The site on this Saganbacteria thioredoxin posed a problem of mixed chemistry. A tryptophan, a cysteine, prolines and aliphatic side chains offered a nonpolar surface, but charged residues and backbone groups lay beside them, and these are costly to bury without a partner. The binder was a nanobody, numbered here sequentially along its chain, as is the target. All structures were modelled, and every statement about binding is a prediction drawn from those models rather than a measurement.

Target: MHNYQSTKGISDLSVALKSGRPVVVKLGADWCPPCRQMKPILTELKQELDGKAVILDLDIEKNRDLAKQFKVTLIPTTIFYDKSGKVKSVKVGFLSKQQIKRELGL

Starting nanobody: QVQLVESGGGLVQAGDSLRLACAASGITLRYYAIGWFRQAPGKEREYIARISSGDGSTYYADSVKGRYTISRDNAKNTAYLQMNSLKPEDTANYYCAAKKFLLINGIPLMEVYWGQGTQVTVSS

Modelled complex:
């Protein structure tokens, strides 16, 4: 089973960063309206980019270590990792599907 | 520099009461909704209480309803969680959070800050 039990986002990210694929991490919350607006976009991208990029929609309250690492105080915040697992960019605020694909070079 | 600092945790007996405090610096807590969360080892974090910034309306999870009371003292820039009739299953790290809706250059965002937590251990 996953090493996901109590810090789920950190565990999922660790696996994703070893995948050899770009990784997109959105930190948000269900009580955050612009974060909720991104949910269907990320669901579509997970299907569309299956095998090409890893998309993680993480709850910031369940992923406080990651939020601390990036000093996140404004949500949604989206972190883009390249396929080697290195941070490429960090974007604050709502992102459209087109904006996310453009950041991924697609 | 914004900080939320929790205090008031400790080791107590079942049936005891504790009062947790969440002291803020670097922000004016009056303008934020305040939430309390708890997390026991191996368990998911639980959102247990909230007080709004506006009318002061409150929310409590069923697990603590009737035993816990959230409040704030804006003059002291501090929020409180009064915990009565404590049970061993209330053992957890307790965290406060402050949340506010923002519009920055037309972009809707939520500002959020957390404390580092305070441990509450309830022995039987």
């Amino acid at each position: 089973m996953h090493n996901y039990q109590s810090t789920k986002g950190i565990s999922d990210l660790s696996v994703a960063l070893k995948s050899g694929r770009p990784v997109v991490v959105k930190l948000g919350a269900d009580w955050c309206p612009p974060c909720r607006q991104m949910k269907p976009i990320l669901t579509e991208l997970k299907q569309e980019l299956d095998g090409k990029a890893v998309i993680l929609d993480l709850d910031i309250e369940k992923n406080r270590d990651l939020a601390k690492q990036f000093k996140v105080t404004l949500i949604p915040t989206t972190i883009f990792y390249d396929k080697s697992g290195k941070v490429k960019s960090v974007k604050v605020g709502f992102l459209s599907k087109q904006q996310i694909k453009r950041e991924l070079g697609l | 520099q914004v900080q939320l600092v929790e205090s008031g945790g400790g080791l107590v007996q079942a049936g005891d009461s504790l009062r947790l405090a969440c002291a803020a610096s670097g922000i004016t807590l009056r303008y934020y909704a305040i939430g309390w969360f708890r997390q026991a080892p191996g368990k998911e974090r639980e959102y247990i209480a909230r007080i709004s910034s506006g009318d002061g309306s409150t929310y409590y999870a069923d697990s603590v309803k009737g035993r816990y009371t959230i409040s704030r003292d804006n003059a002291k820039n501090t929020a409180y969680l009064q915990m009565n009739s404590l049970k061993p299953e209330d053992t957890a790290n307790y965290y406060c959070a402050a949340k506010k809706f923002l519009l920055i250059n037309g972009i809707p965002l939520m500002e959020v800050y957390w404390g580092q937590g305070t441990q509450v251990t309830v022995s039987s």

In the starting model, the binder's CDR3 lay across the nonpolar patch, while its framework residues met the target around Glu61 and Arg64. Substitutions always refer to the binder. Each variant was made from, and compared with, the best design so far, called the reference.

## Variant 1: M110Q

For M110Q, the predicted binding verdict was strongly unfavorable. Met110 in CDR3 had rested against the target's Trp31, Cys32, Pro33 and Ile75, with a backbone hydrogen bond to Ile75. The variant could not be placed reliably on the target. Glutamine is similar in length, so its polar amide probably suited this nonpolar spot poorly.

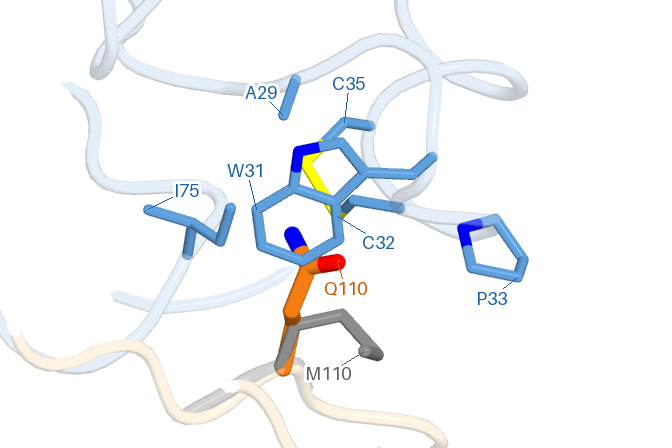
M110Q overlaid on the reference pose near Trp31, Cys32, Pro33 and Ile75, with the old side chain gray, the new one orange and target residues blue. These views use one predicted model apiece and draw its polar contacts as dashes; the discussion ignores those that don't recur across predictions.

## Variant 2: Y113G

Variant Y113G gave a large loss in predicted affinity. Tyr113, at the end of CDR3, had leaned on the target's Thr73, and with glycine no dependable binding mode emerged. Removing the side chain may have both cost that packing and loosened the backbone.

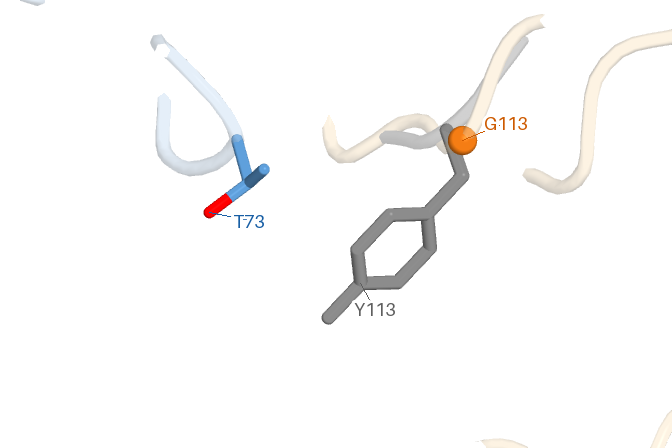
Y113G overlaid on the reference pose, beside the target's Thr73.

## Variant 3: P108T

One would expect the P108T variant to bind more weakly than the reference. Threonine kept this CDR3 position's contact with the target's Pro34, although framework Trp114 lost touch with the target's Ala67. Proline's ring restrains the backbone, so it may have helped hold the loop in shape.

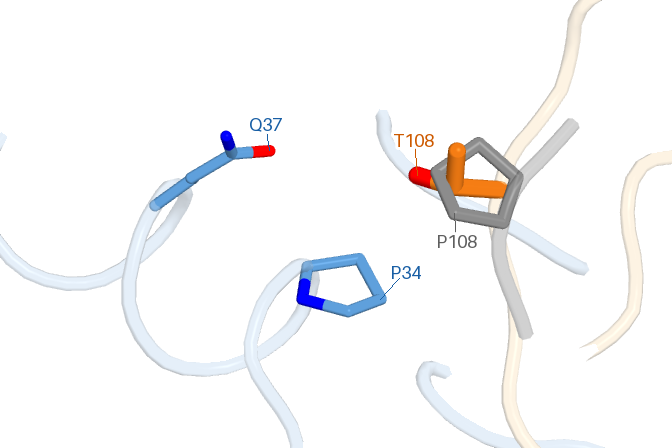
P108T with the target's Pro34 and Gln37.

## Variant 4: K99N/Y113K

Once K99N/Y113K was introduced, the modelled interaction weakened sharply. In CDR3, Lys99 had lain against the target's Trp31 and Tyr113 against Thr73. The variant had no trustworthy pose, and the damage could not be assigned to either substitution.

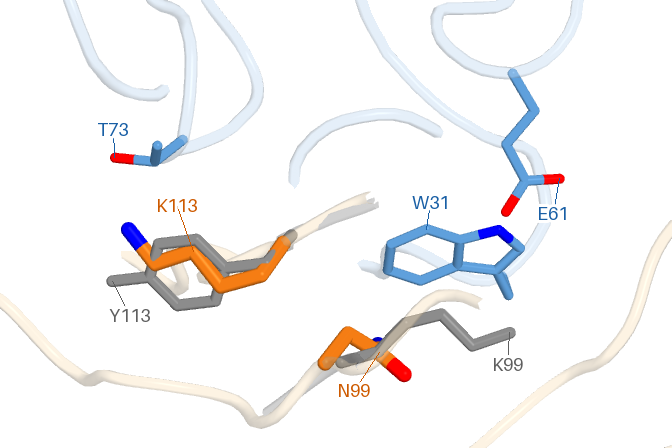
K99N/Y113K overlaid on the reference pose, with the target's Trp31, Glu61 and Thr73.

## Variant 5: Y113Q

As a result of Y113Q, predicted affinity was essentially neither gained nor lost. Glutamine met the target's Thr73 as tyrosine had. Set beside the glycine result, this suggested that a side chain mattered here but need not be aromatic. The starting design remained the reference.

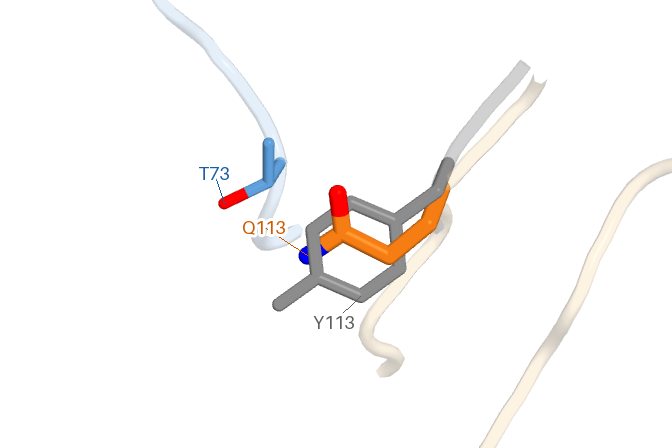
Y113Q beside the target's Thr73.

## Variant 6: P108S/L109R

The computed verdict on P108S/L109R was strongly unfavorable. Pro108 had contacted the target's Pro34, and Leu109 its Val92 and Gly93, but the variant's position was uncertain. A looser backbone or a charge on nonpolar surface could each have been responsible.

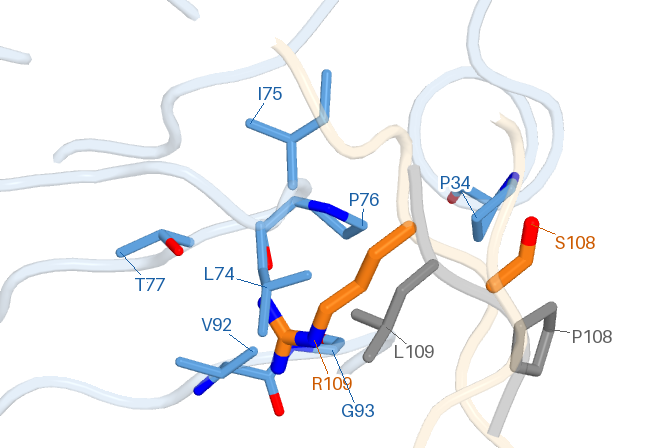
P108S/L109R overlaid on the reference pose, near the target's Pro34, Leu74, Val92 and Gly93.

## Variant 7: F101N

Variant F101N brought a gain in predicted affinity and became the reference. Phe101 in CDR3 had made no consistent target contact, and asparagine only grazed the target's Pro33. The larger changes lay elsewhere. Framework Tyr47 reached the target's Trp31, and Pro108 gained packing and a backbone hydrogen bond with Phe94. Meanwhile, Met110 stopped packing against Ile75, and Trp114 left Arg64. The benefit was probably indirect, with the smaller residue letting the loop settle differently.

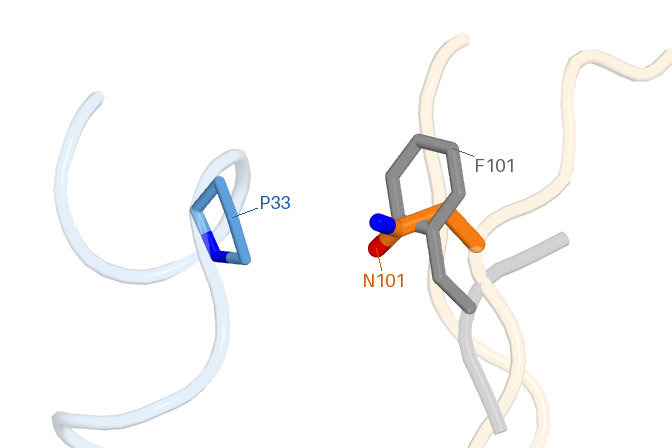
F101N near the target's Pro33.

## Variant 8: L102F

Compared with the new reference, L102F would be expected to bind more weakly. Leu102 in CDR3 had only brushed the target's Leu74. Phenylalanine packed against it, but framework Trp114 lost its contact with the target's Ile60. The larger ring may have improved local packing at the expense of the overall fit.

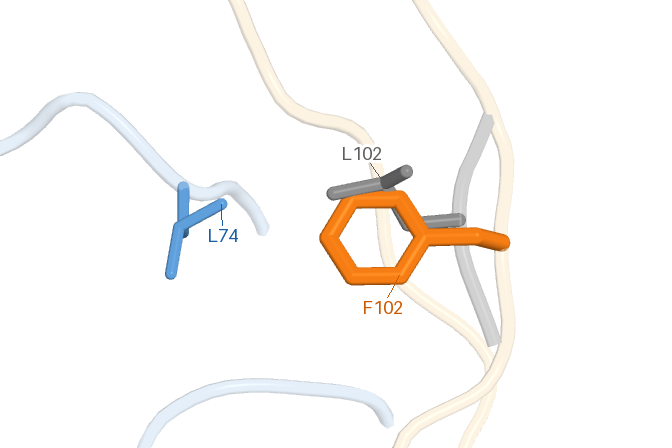
L102F beside the target's Leu74.

## Variant 9: P108I

With P108I in place, the predicted interaction weakened greatly. Isoleucine retained the contact with the target's Pro34 and the backbone hydrogen bond to Phe94, but lost proline's packing against Phe94. Its branching near the backbone may have fitted poorly, though the contacts alone did not explain so large a drop.

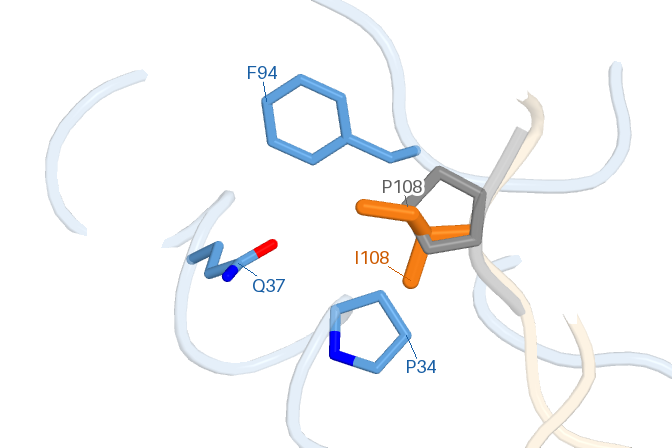
P108I with the target's Pro34, Gln37 and Phe94.

## Variant 10: P108L

P108L resulted in a loss of predicted affinity. Leucine likewise kept the Pro34 contact and the hydrogen bond while giving up packing on the target's Phe94. A new contact between the binder's Val112 and the target's Thr73 did not compensate. Both polar and nonpolar replacements had now fallen short, pointing to proline's shape and rigidity.

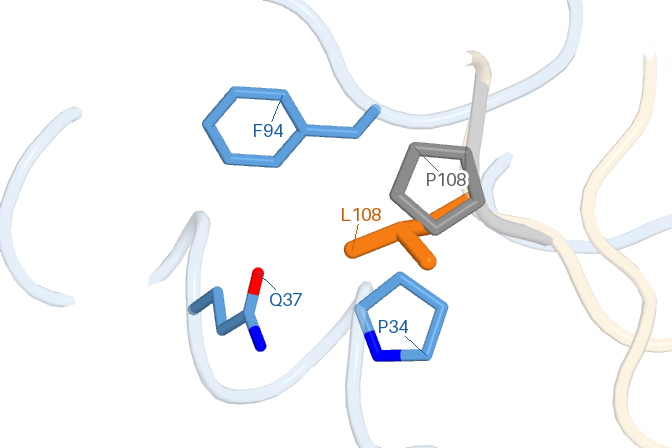
P108L with the target's Pro34, Gln37 and Phe94.

## Variant 11: L109P

For L109P, the modelled verdict was strongly unfavorable. In the reference, Leu109 lay against the target's Leu74 and Gly93, whereas the variant found no convincing pose. Proline has less reach and may have distorted the backbone between positions 108 and 110, both of which had been hydrogen-bonded to the target.

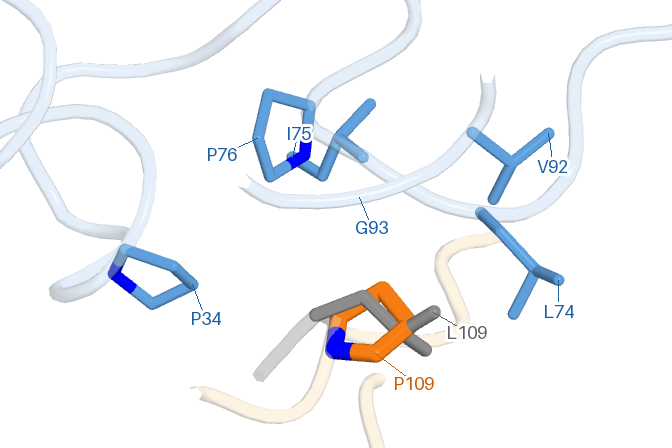
L109P near the target's Leu74, Val92 and Gly93.

## Variant 12: Y113W

Variant Y113W came out at about parity in predicted affinity and was not kept. Tryptophan contacted the target's Thr73, as tyrosine and glutamine had, and its larger ring found no further partner.

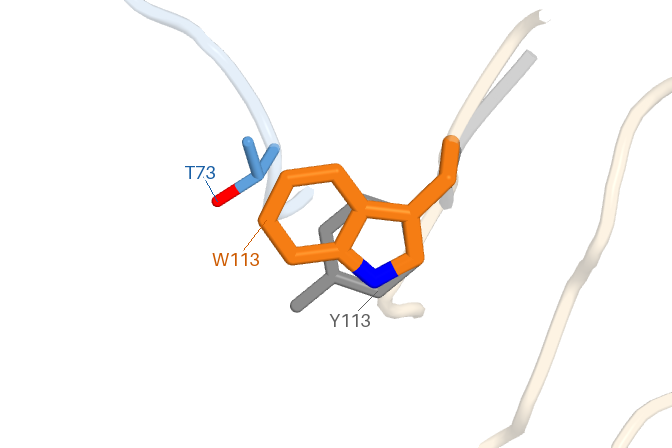
Y113W beside the target's Thr73.

## Variant 13: L102S/V112T

One would expect L102S/V112T to bind far more weakly than the reference. In CDR3, Leu102 had skimmed the target's Leu74, while Val112 sat against Trp31 and Ile75 and made a backbone hydrogen bond with Thr73. No reliable complex was obtained. Threonine resembles valine in shape, so burying its hydroxyl was a plausible cost, but the serine could also have contributed.

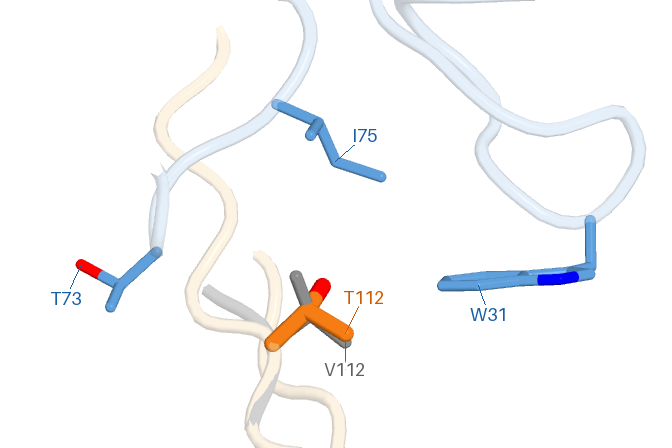
The V112T substitution overlaid on the reference pose, with the target's Trp31, Thr73 and Ile75.

## Variant 14: K99L

Once K99L was introduced, the predicted interaction strengthened, and this variant became the reference. Leucine packed against the target's Trp31 as lysine had, and framework Glu44 gained a contact with the target's Lys62. Leucine probably supplied nonpolar surface to the indole ring without bringing a charge to the interface.

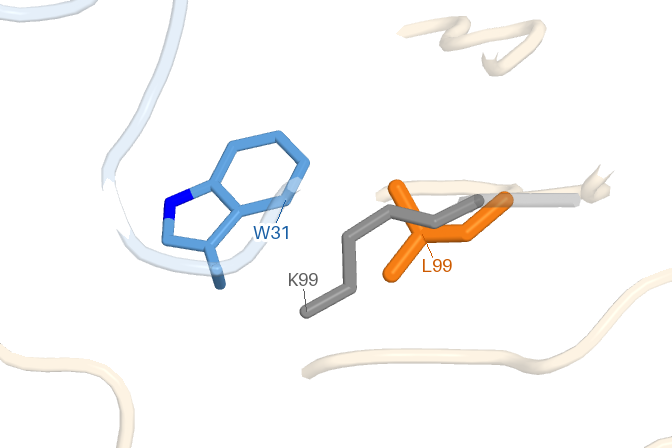
K99L beside the target's Trp31.

## Variant 15: E111L

With E111L, computed affinity was neither appreciably gained nor lost, so glutamate stayed. Leucine kept this CDR3 position's contact with the target's Leu74 and added one with Thr73. Trading a charge for nonpolar surface was evidently not helpful everywhere.

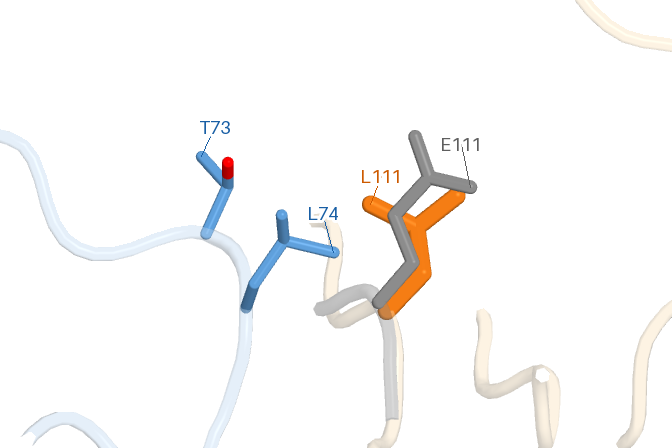
E111L with the target's Thr73 and Leu74.

## Variant 16: G56N/L109M

The predicted verdict on G56N/L109M was favorable, and both substitutions entered the reference. Position 56 in CDR2 had no lasting target contact before or after. Met109 kept leucine's contacts with the target's Leu74 and Gly93 and also reached Val92. Its longer, flexible chain offered a plausible explanation, but neither substitution was tested alone.

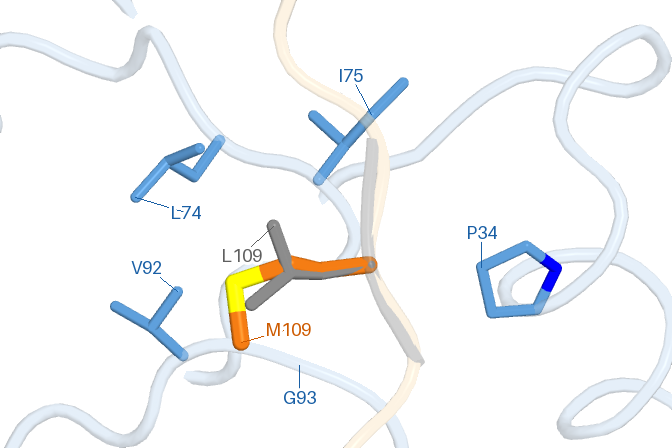
The L109M substitution with the target's Leu74, Val92 and Gly93.

## Variant 17: A33T

Variant A33T left predicted affinity roughly level and was not carried forward. Neither alanine nor threonine at this CDR1 position engaged the target consistently, which fitted the lack of effect.

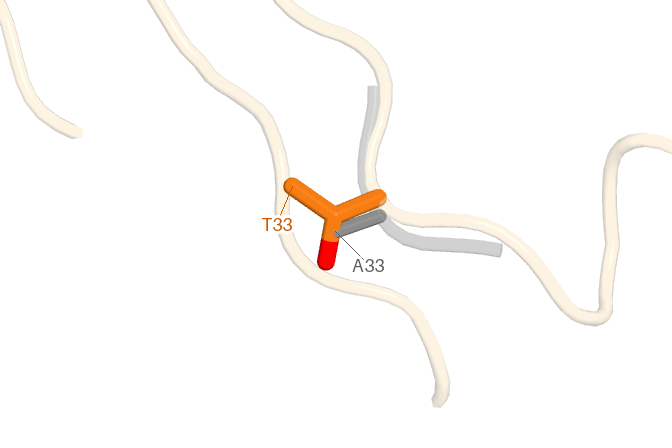
A33T, with no target residue close enough to be drawn.

## Variant 18: M110W

The M110W variant would be expected to bind far more weakly than the reference. Tryptophan kept methionine's contacts with the target's Trp31 and Cys32 and the backbone hydrogen bond to Ile75, and also reached Pro33 and Pro34. However, framework Trp114 lost its packing on Trp31 and its hydrogen bond to the target's Glu61. The bulky ring probably shifted the binder out of its better fit.

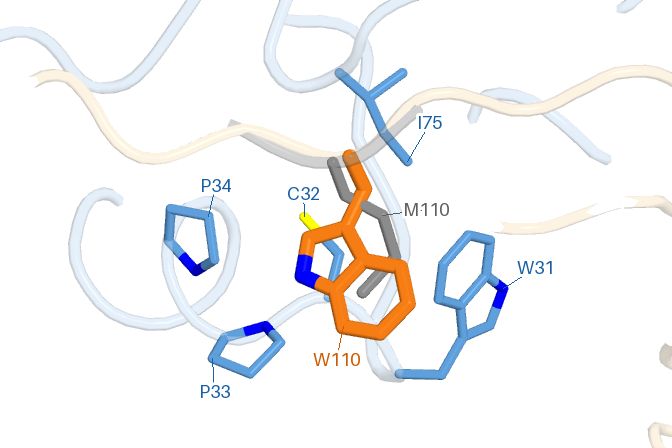
M110W with the target's Trp31, Cys32, Pro33, Pro34 and Ile75.

## What the target asked of a binder

The best design was variant 16, carrying G56N/K99L/F101N/L109M. It had a confidently modelled interface and was predicted to bind far better than the starting nanobody.

Final nanobody: QVQLVESGGGLVQAGDSLRLACAASGITLRYYAIGWFRQAPGKEREYIARISSGDNSTYYADSVKGRYTISRDNAKNTAYLQMNSLKPEDTANYYCAALKNLLINGIPMMEVYWGQGTQVTVSS

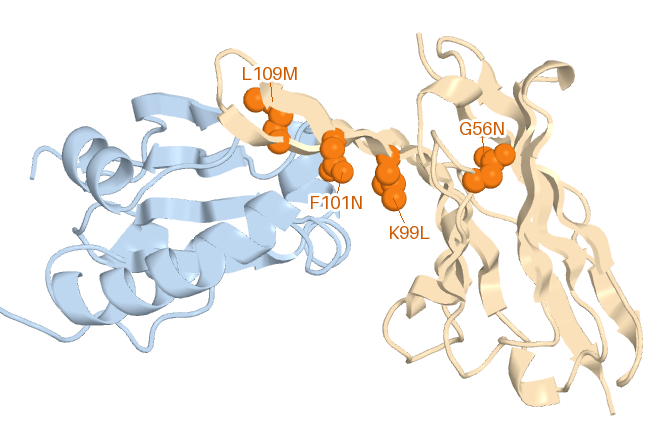
The final complex, with the target pale blue, the binder pale orange and side chains that differ from the start as orange spheres.

The predictions favored nonpolar packing around the target's Trp31, supplied by the binder's Phe37, Tyr47, Leu99, Met110, Val112 and Trp114. They also favored a CDR3 anchored by backbone hydrogen bonds, from Pro108 to the target's Phe94, Met110 to Ile75 and Val112 to Thr73. On the charged flank, the binder's Glu44 formed a salt bridge with Lys62, and its Arg45 did so with Asp59 and Glu61, although these framework positions were never varied.

The preferred side chains were proline at 108, a flexible nonpolar chain at 109, methionine at 110, leucine over lysine at 99 and asparagine over phenylalanine at 101. Position 111 accepted glutamate or leucine, and 113 accepted tyrosine, glutamine or tryptophan. The models argued against replacing Pro108, and against proline at 109, glycine at 113, a polar amide at 110 and aromatic bulk at 102 or 110. Added local contacts brought no predicted benefit when they came at the cost of the fit elsewhere.